# Fitting a nanobody to a mixed surface on a DNA ligase

A protein surface that mixes charged and oily side chains poses two problems at once. A binder has to cover the hydrophobic groups, yet leave each nearby charge with either a partner or access to water. This site on the ATP-dependent DNA ligase from Bradyrhizobium was such a surface, with a helix bearing lysine, aspartate and threonines beside a patch of leucine and phenylalanine.

Target sequence: MEAWLKVKSVQREKFPMVGFIKDPTGVAALYLGKQEGKELRYMGKVGTGWSRTTSRKIRDALDTVVSPKQKLTKPIKKPKATWVEPKFYADVEYRDITSEGLLRASSFKGLSKGTRRS

Starting nanobody: QVQLVESGGGLVQAGGSLRLSCAASRSILSLLVIGWYRQAPGKQRELVADIYITGLLKYADSVKGRFTIARDNAKNTAYLQMNSLKPEDTAVYYCNALEMPRLSEDLWGQGTQVTVSS

A model of the two together, with the target as the first chain:
Amino acid sequence: MEAWLKVKSVQREKFPMVGFIKDPTGVAALYLGKQEGKELRYMGKVGTGWSRTTSRKIRDALDTVVSPKQKLTKPIKKPKATWVEPKFYADVEYRDITSEGLLRASSFKGLSKGTRRS
Amino acid sequence: QVQLVESGGGLVQAGGSLRLSCAASRSILSLLVIGWYRQAPGKQRELVADIYITGLLKYADSVKGRFTIARDNAKNTAYLQMNSLKPEDTAVYYCNALEMPRLSEDLWGQGTQVTVSS
């Protein structure tokens, strides 16, 4: 069936949050990591999937775990970032991972403290 | 669906004290934040106090030093201790929470009336 419709798979995974971008109403984006052995690797950011009210409450929670240094094993250049201890996880829906190892077409679906919820 | 049930409201003379309770139908550890809003007749609903899963406490300026929010994780209950009550504190008090991981919808209790007479 050469004419069959290709259905894109959507992946769902929890990633530790390593930072965020401040916004007057909360957060503009969340920076995500992934623990791979001893390395906490950068996985990209998510900039959508929350309401304005939820954004403020996410911001208030993250402000309690602000870190003066990135917890990523290999630091990245993000001058607008506020870095955090990776104590909160983002549930993220995404299409795939780029050749550079970054999430593509990601959307925030929830926040947790390191549970196995998907 | 998580339910929040308030209790402890009533009539009290100015200078008196009340303790409000908000019992959650599921583990309070699943809540990013739980707290209290109030609404007096003809006024907009306002934040009174919040307690975050991280331990962060937030209070309205009008209640600082008089009200204390706390939680008992084993009983899945949040408490608002209201001391030195004033007629201006007269309002319906609503328990409010935001449940992880989704964070998509605020949870609200039914409200409990607090009336402070002079």

All structures and effects on binding here were computed rather than measured, reflecting how a structure prediction model judged the interface. Residues are numbered sequentially along each chain, without an antibody numbering scheme.

Initially, the nanobody's CDR1 loop rested on target Lys57, CDR2 followed the helix to target Thr64 and reached Phe88, and CDR3 lay against the strand carrying target Leu111. Each variant added a few swaps to the reference, meaning the best design so far.

## CDR2 on the helix, CDR3 on the strand

The first variant was T54A/P101W/R102L. Binder Thr54 had hydrogen-bonded to target Thr64 and touched Phe88, Pro101 had paired its backbone with target Leu111, and Arg102 had sat near the like charge of target Arg12. The variant ranked far lower than the start. It could not be placed reliably on the target, so its contacts were unknown. Losing a hydroxyl and adding a bulky ring may have outweighed any relief of charge repulsion.

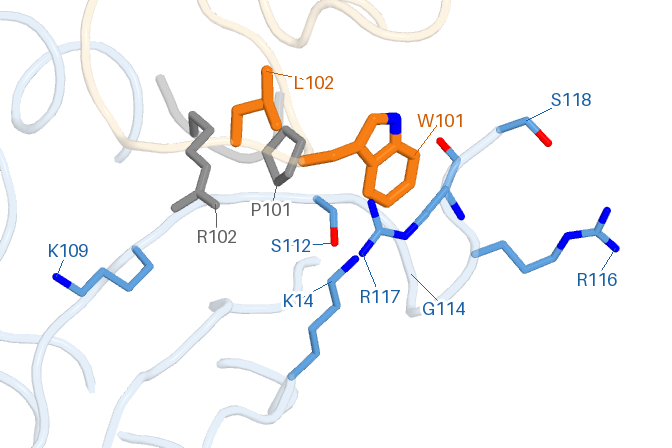
P101W and R102L near target Lys14, Lys109 and Ser112, with old side chains gray, new ones orange and target residues blue. Dashes in these pictures mark polar contacts in a single prediction; the description keeps to bonds found in a majority of the models.

I53L/L98G altered binder Ile53, which had leaned on target Phe88 and Lys113, and binder Leu98, which had touched target Lys57. The predicted effect was negative, and the binding geometry became uncertain. Glycine has no side chain to offer the lysine's hydrocarbon stem, although the changed branching at 53 could also have mattered.

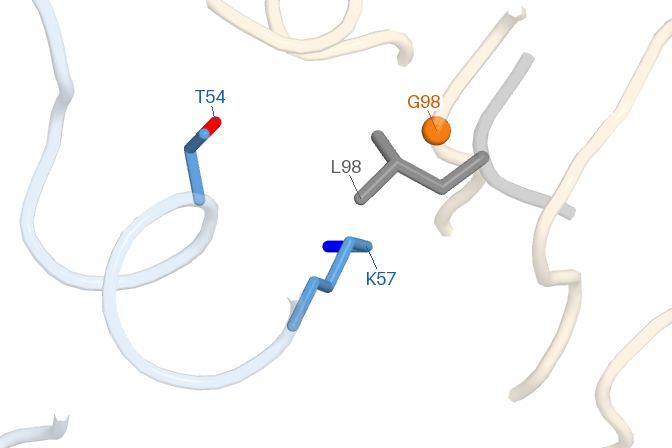
L98G beside target Thr54 and Lys57.

In L56E/R102V, glutamate replaced a leucine lying across target Asp60 and Thr64, while valine replaced the arginine near target Arg12. This was predicted to diminish binding sharply. No dependable pose emerged, but an acid placed beside Asp60 was a plausible source of repulsion.

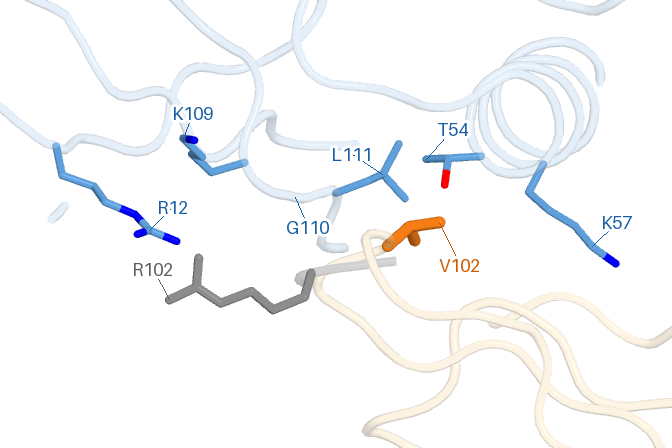
R102V with target Arg12, Lys109 and Leu111.

L32I/D50E/L56P involved three binder residues facing the target helix: Leu32 had pressed against Lys57, Asp50 had grazed it, and Leu56 had covered Asp60 and Thr64. The result was a large predicted loss, with no clear docking position. Proline may have distorted the CDR2 backbone, though its effect could not be separated from the others.

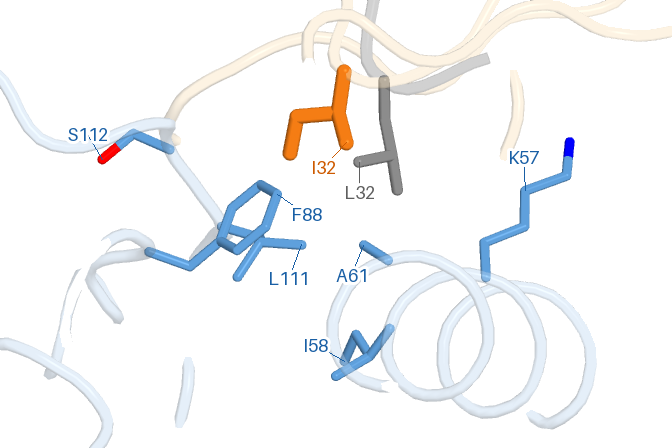
L32I among target Lys57, Ala61 and Phe88.

Next came Y52F/T54E/P101G. Binder Tyr52 had lain over target Lys57, Asp60 and Ala61, hydrogen-bonding to the aspartate, while binder Thr54 and Pro101 had bonded to target Thr64 and Leu111, respectively. The variant ranked lower, and its placement was unresolved. The missing tyrosine hydroxyl, the added acid and a looser CDR3 were all possible causes.

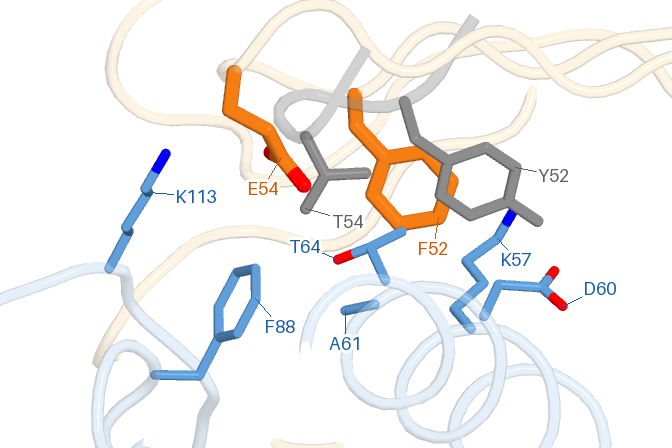
Y52F and T54E facing target Asp60, Thr64 and Phe88.

Y52L/P101W revisited the tyrosine on the helix and the proline paired with target Leu111. Its predicted effect was strongly negative. Without a trustworthy pose, one could only infer that leucine was a poor substitute for the tyrosine's broad ring, or that tryptophan crowded the strand.

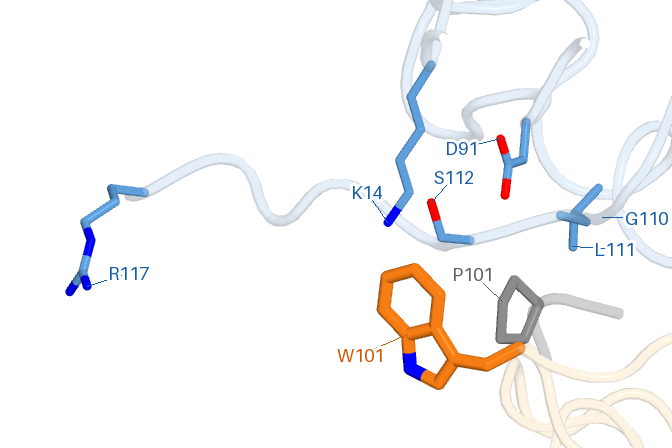
P101W near target Lys14, Leu111 and Ser112.

Y52F/M100L removed the hydroxyl that had bonded to target Asp60 and exchanged the methionine resting on target Leu111. This pair ranked far lower and gave no reliable complex. Both swaps were chemically conservative, and the contacts did not explain why the drop exceeded that of the earlier variant containing Y52F.

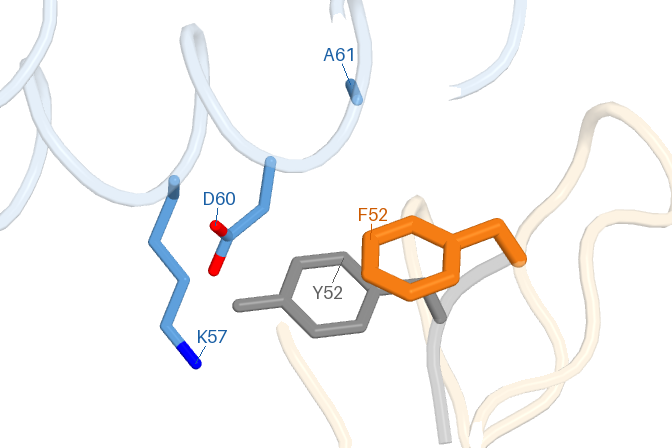
Y52F against target Lys57, Asp60 and Ala61.

## Around target Lys57 and Asp60

L32F/L98R/R102N replaced two binder leucines that had touched target Lys57, along with the arginine near target Arg12. A large predicted loss followed, and the pose was indeterminate. Arginine at 98 may have repelled the lysine, while phenylalanine at 32 may have been too bulky.

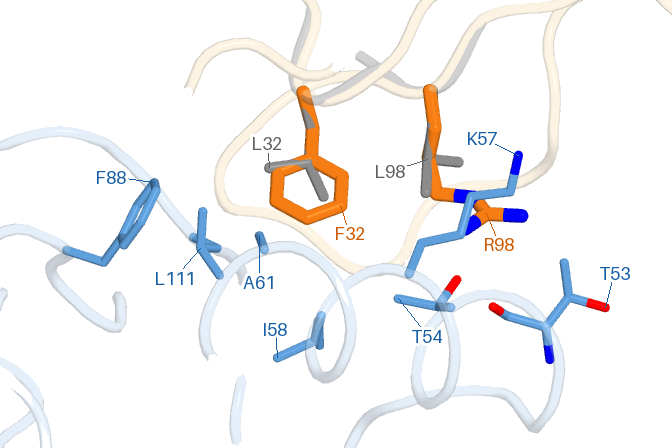
L32F and L98R laid onto the earlier design's pose, with target Thr54, Lys57 and Phe88.

R102Q/L103Q put glutamines at adjacent CDR3 positions. Beside Arg102, binder Leu103 had nestled among target Thr54, Ile58, Phe108 and Leu111, with a backbone hydrogen bond to that threonine. The pair was predicted to diminish binding greatly. No convincing placement was found, but a polar amide would probably have been costly to bury in this largely oily patch.

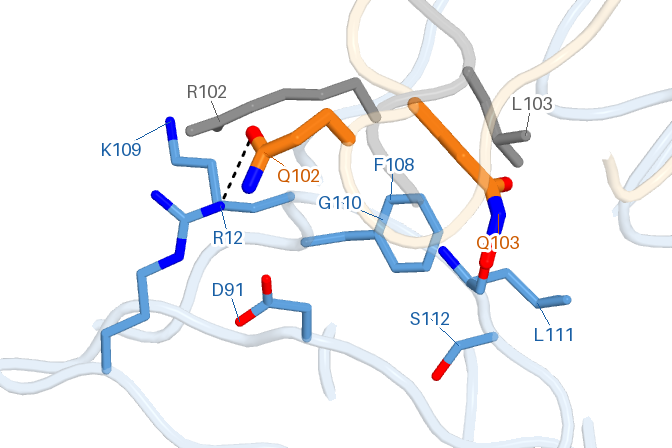
R102Q and L103Q with target Arg12, Phe108 and Leu111.

L56E/R102Y again changed the leucine over target Asp60 and Thr64, this time with tyrosine replacing the arginine near target Arg12. It ranked far lower, without a settled pose. Two losses with L56E were consistent with repulsion from Asp60, although both variants also changed position 102.

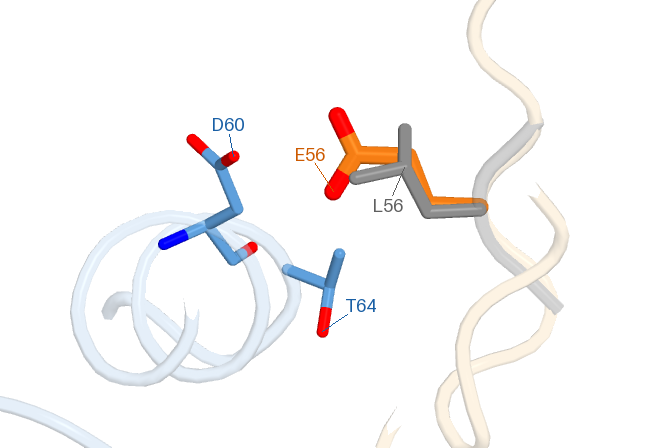
L56E laid onto the earlier design's pose, beside target Asp60 and Thr64.

## The Phe108 patch and the neighboring helix

P101E/L103M/S104T altered the proline bonded to target Leu111, the leucine in the oily patch, and a serine with no persistent target contact. This variant ranked higher and became the reference. Binder Met103 kept the leucine's packing partners and added target Gly110, though the backbone bond to target Thr54 disappeared. Glu101 only brushed target Lys14, Lys109, Gly110 and Leu111. Binder Met100 took over the backbone pairing with Leu111, and Leu98 gained contact with target Thr54. A flexible hydrophobic chain in the patch and an acid near two lysines may both have helped.

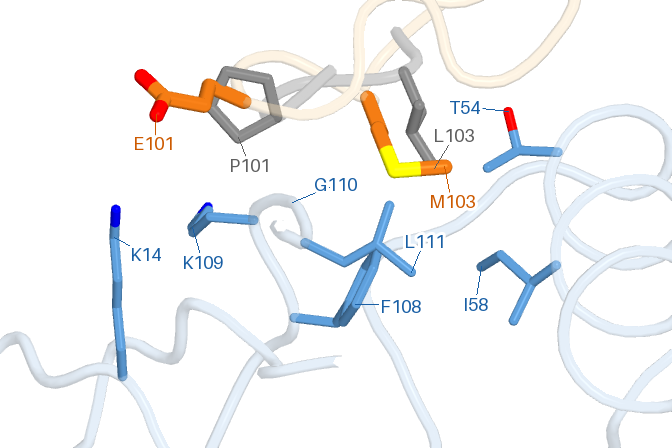
L103M and P101E with target Lys14, Ile58, Phe108 and Leu111.

On that background, Y52I/M103F exchanged the helix-facing tyrosine and the methionine newly seated in the patch. The predicted effect was negative. Binder Ile52 touched only target Asp60, giving up the hydrogen bond and the packing on Lys57 and Ala61, while Phe103 traded target Leu111 for Lys109. Binder Leu56 also left target Asp60, and binder Tyr37 lost a hydrogen bond to target Arg56. New contacts from Met100 and Glu101 to target Ser112 apparently did not offset the thinner coverage of the helix.

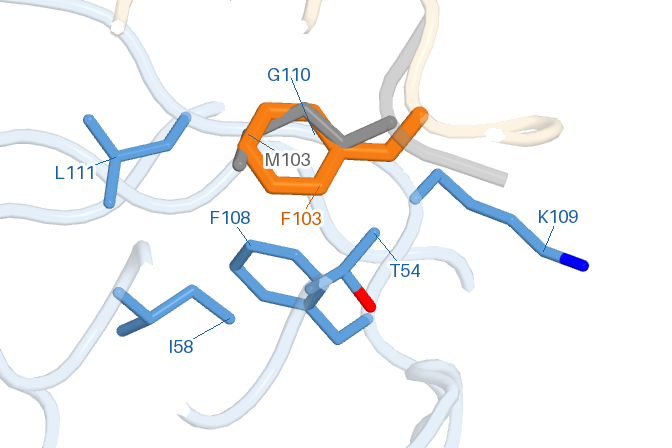
M103F among target Thr54, Ile58, Phe108 and Lys109.

L31F/L56K/D106E changed binder Leu31, which had no lasting target contact, Leu56 over target Asp60 and Thr64, and Asp106, which had formed a salt bridge with target Lys57. The combination was a predicted gain and was carried forward. Binder Lys56 preserved the leucine's packing and added a salt bridge to Asp60. Glu106 kept the bridge to Lys57, and Phe31 remained unengaged. The new charge pair was the likeliest benefit, fitting the losses seen with glutamate at 56. The gain came despite binder Tyr37 losing its bond to target Arg56 and Leu98 leaving target Thr54.

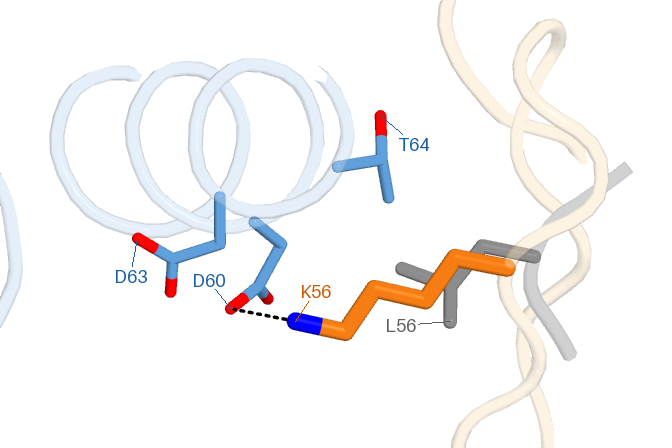
L56K beside target Asp60, Asp63 and Thr64.

## CDR3 between Lys57 and the strand

All three binder residues swapped in Y52M/N96R/L98P had engaged target Lys57: Tyr52 and Leu98 through packing, and Asn96 through a hydrogen bond. The variant ranked far lower than the reference and could not be docked with confidence. Stripping away the lysine's partners while adding a positive charge nearby probably hurt, and proline may also have strained the base of CDR3.

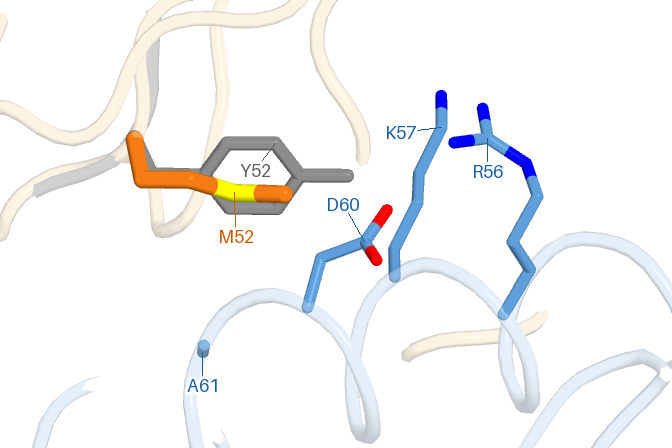
Y52M laid onto the earlier design's pose, with target Lys57, Asp60 and Ala61.

M100L/R102G replaced the methionine that had both touched and backbone-paired with target Leu111, plus an arginine that by then had no consistent partner. The pair was predicted to boost binding and became the reference.

The pose shifted. Binder Glu99, Leu100 and Gly102 now hydrogen-bonded through their backbones to target Lys57, Gly102 paired with target Leu111, and Leu100 lay against target Ser112 and Lys113. Binder Leu32 moved from target Leu111 to Phe88, Val33 and Tyr52 stopped packing against Lys57, and Tyr52 reached target Thr64. Glycine's flexibility may have let the loop curl around the lysine's charged tip. M100L had earlier accompanied a large loss, so its value may have depended on the surrounding sequence.

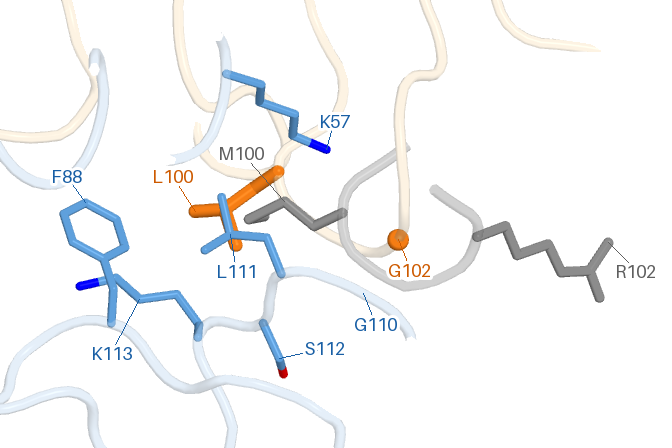
M100L and R102G with target Lys57, Leu111, Ser112 and Lys113.

V33A/E101Y/M103P started from this rearranged interface. Binder Val33 was no longer in steady contact, whereas Glu101 had a salt bridge to target Lys14 and hydrogen bonds to Ser112 and the Lys113 backbone. Binder Met103 had touched target Phe108 and Lys109 and bonded through its backbone to Lys57. The predicted effect was strongly negative, leaving no credible pose. Removing the glutamate's polar network was a plausible cause, though the swap was not tested alone.

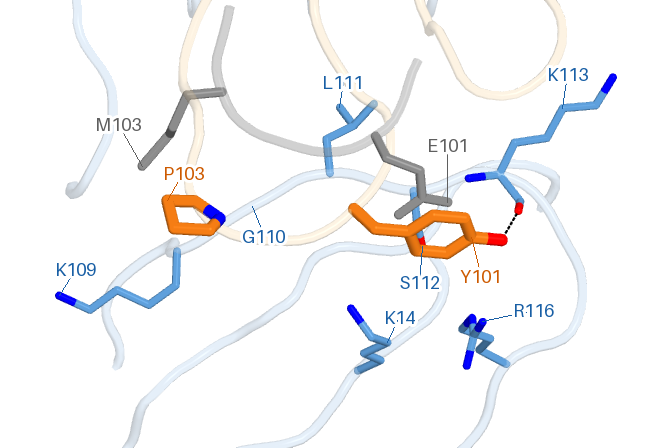
E101Y and M103P near target Lys14, Lys109 and Ser112.

M103P/T104S combined the same swap of the methionine on target Phe108 and Lys109 with a change to binder Thr104, which had touched target Thr53 and hydrogen-bonded to target Thr54. It ranked higher and was kept. Pro103 retained the backbone bond to Lys57 without the methionine's packing, and binder Gly102 lost its pairing with Leu111. Ser104 kept the hydrogen bond and fitted against target Thr53, Thr54 and Lys57. Proline may have stiffened the curled loop while the smaller serine settled closer to the helix. The result also pointed suspicion toward E101Y or V33A in the preceding loss.

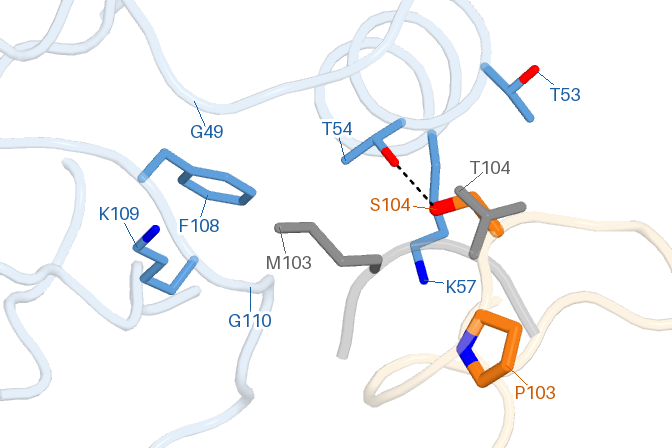
M103P and T104S with target Thr53, Thr54, Lys57 and Phe108.

## The whole interface

That variant was the best overall. It ranked far higher than the start, had a confidently predicted interface, and carried L31F/L56K/M100L/P101E/R102G/L103P/D106E, with position 104 back to serine.

Final nanobody: QVQLVESGGGLVQAGGSLRLSCAASRSILSFLVIGWYRQAPGKQRELVADIYITGKLKYADSVKGRFTIARDNAKNTAYLQMNSLKPEDTAVYYCNALELEGPSEELWGQGTQVTVSS

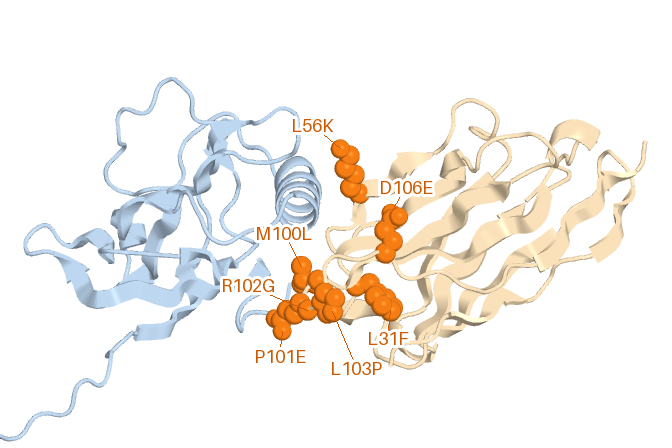
The final complex, with the target pale blue, the binder pale orange and side chains that differ from the start as orange spheres.

Along the helix, the predictions favored keeping binder Tyr52 over target Asp60 and Thr64, binder Thr54 as a hydrogen-bond partner for Thr64, and the aliphatic Leu32 and Ile53 against target Phe88. Every variant that changed one of these, or Leu98, ranked lower, though always alongside other swaps. Lysine was the favored residue at binder position 56, even though its salt bridge was absent from the final model and only its packing on Thr64 remained.

In CDR3, the predictions favored a loop that surrounded target Lys57 with backbone hydrogen bonds from positions 99, 100, 102 and 103. That arrangement came with leucine at 100 against target Phe88, Leu111 and Lys113, glutamate at 101 bonding to target Ser112, glycine and proline at 102 and 103, and a small hydroxyl side chain at 104 for target Thr54. The choices to avoid, judging from the combinations that lost, were an acid or proline at binder position 56, large aromatics at 101, glutamine or phenylalanine at 103, and added positive charge beside target Lys57.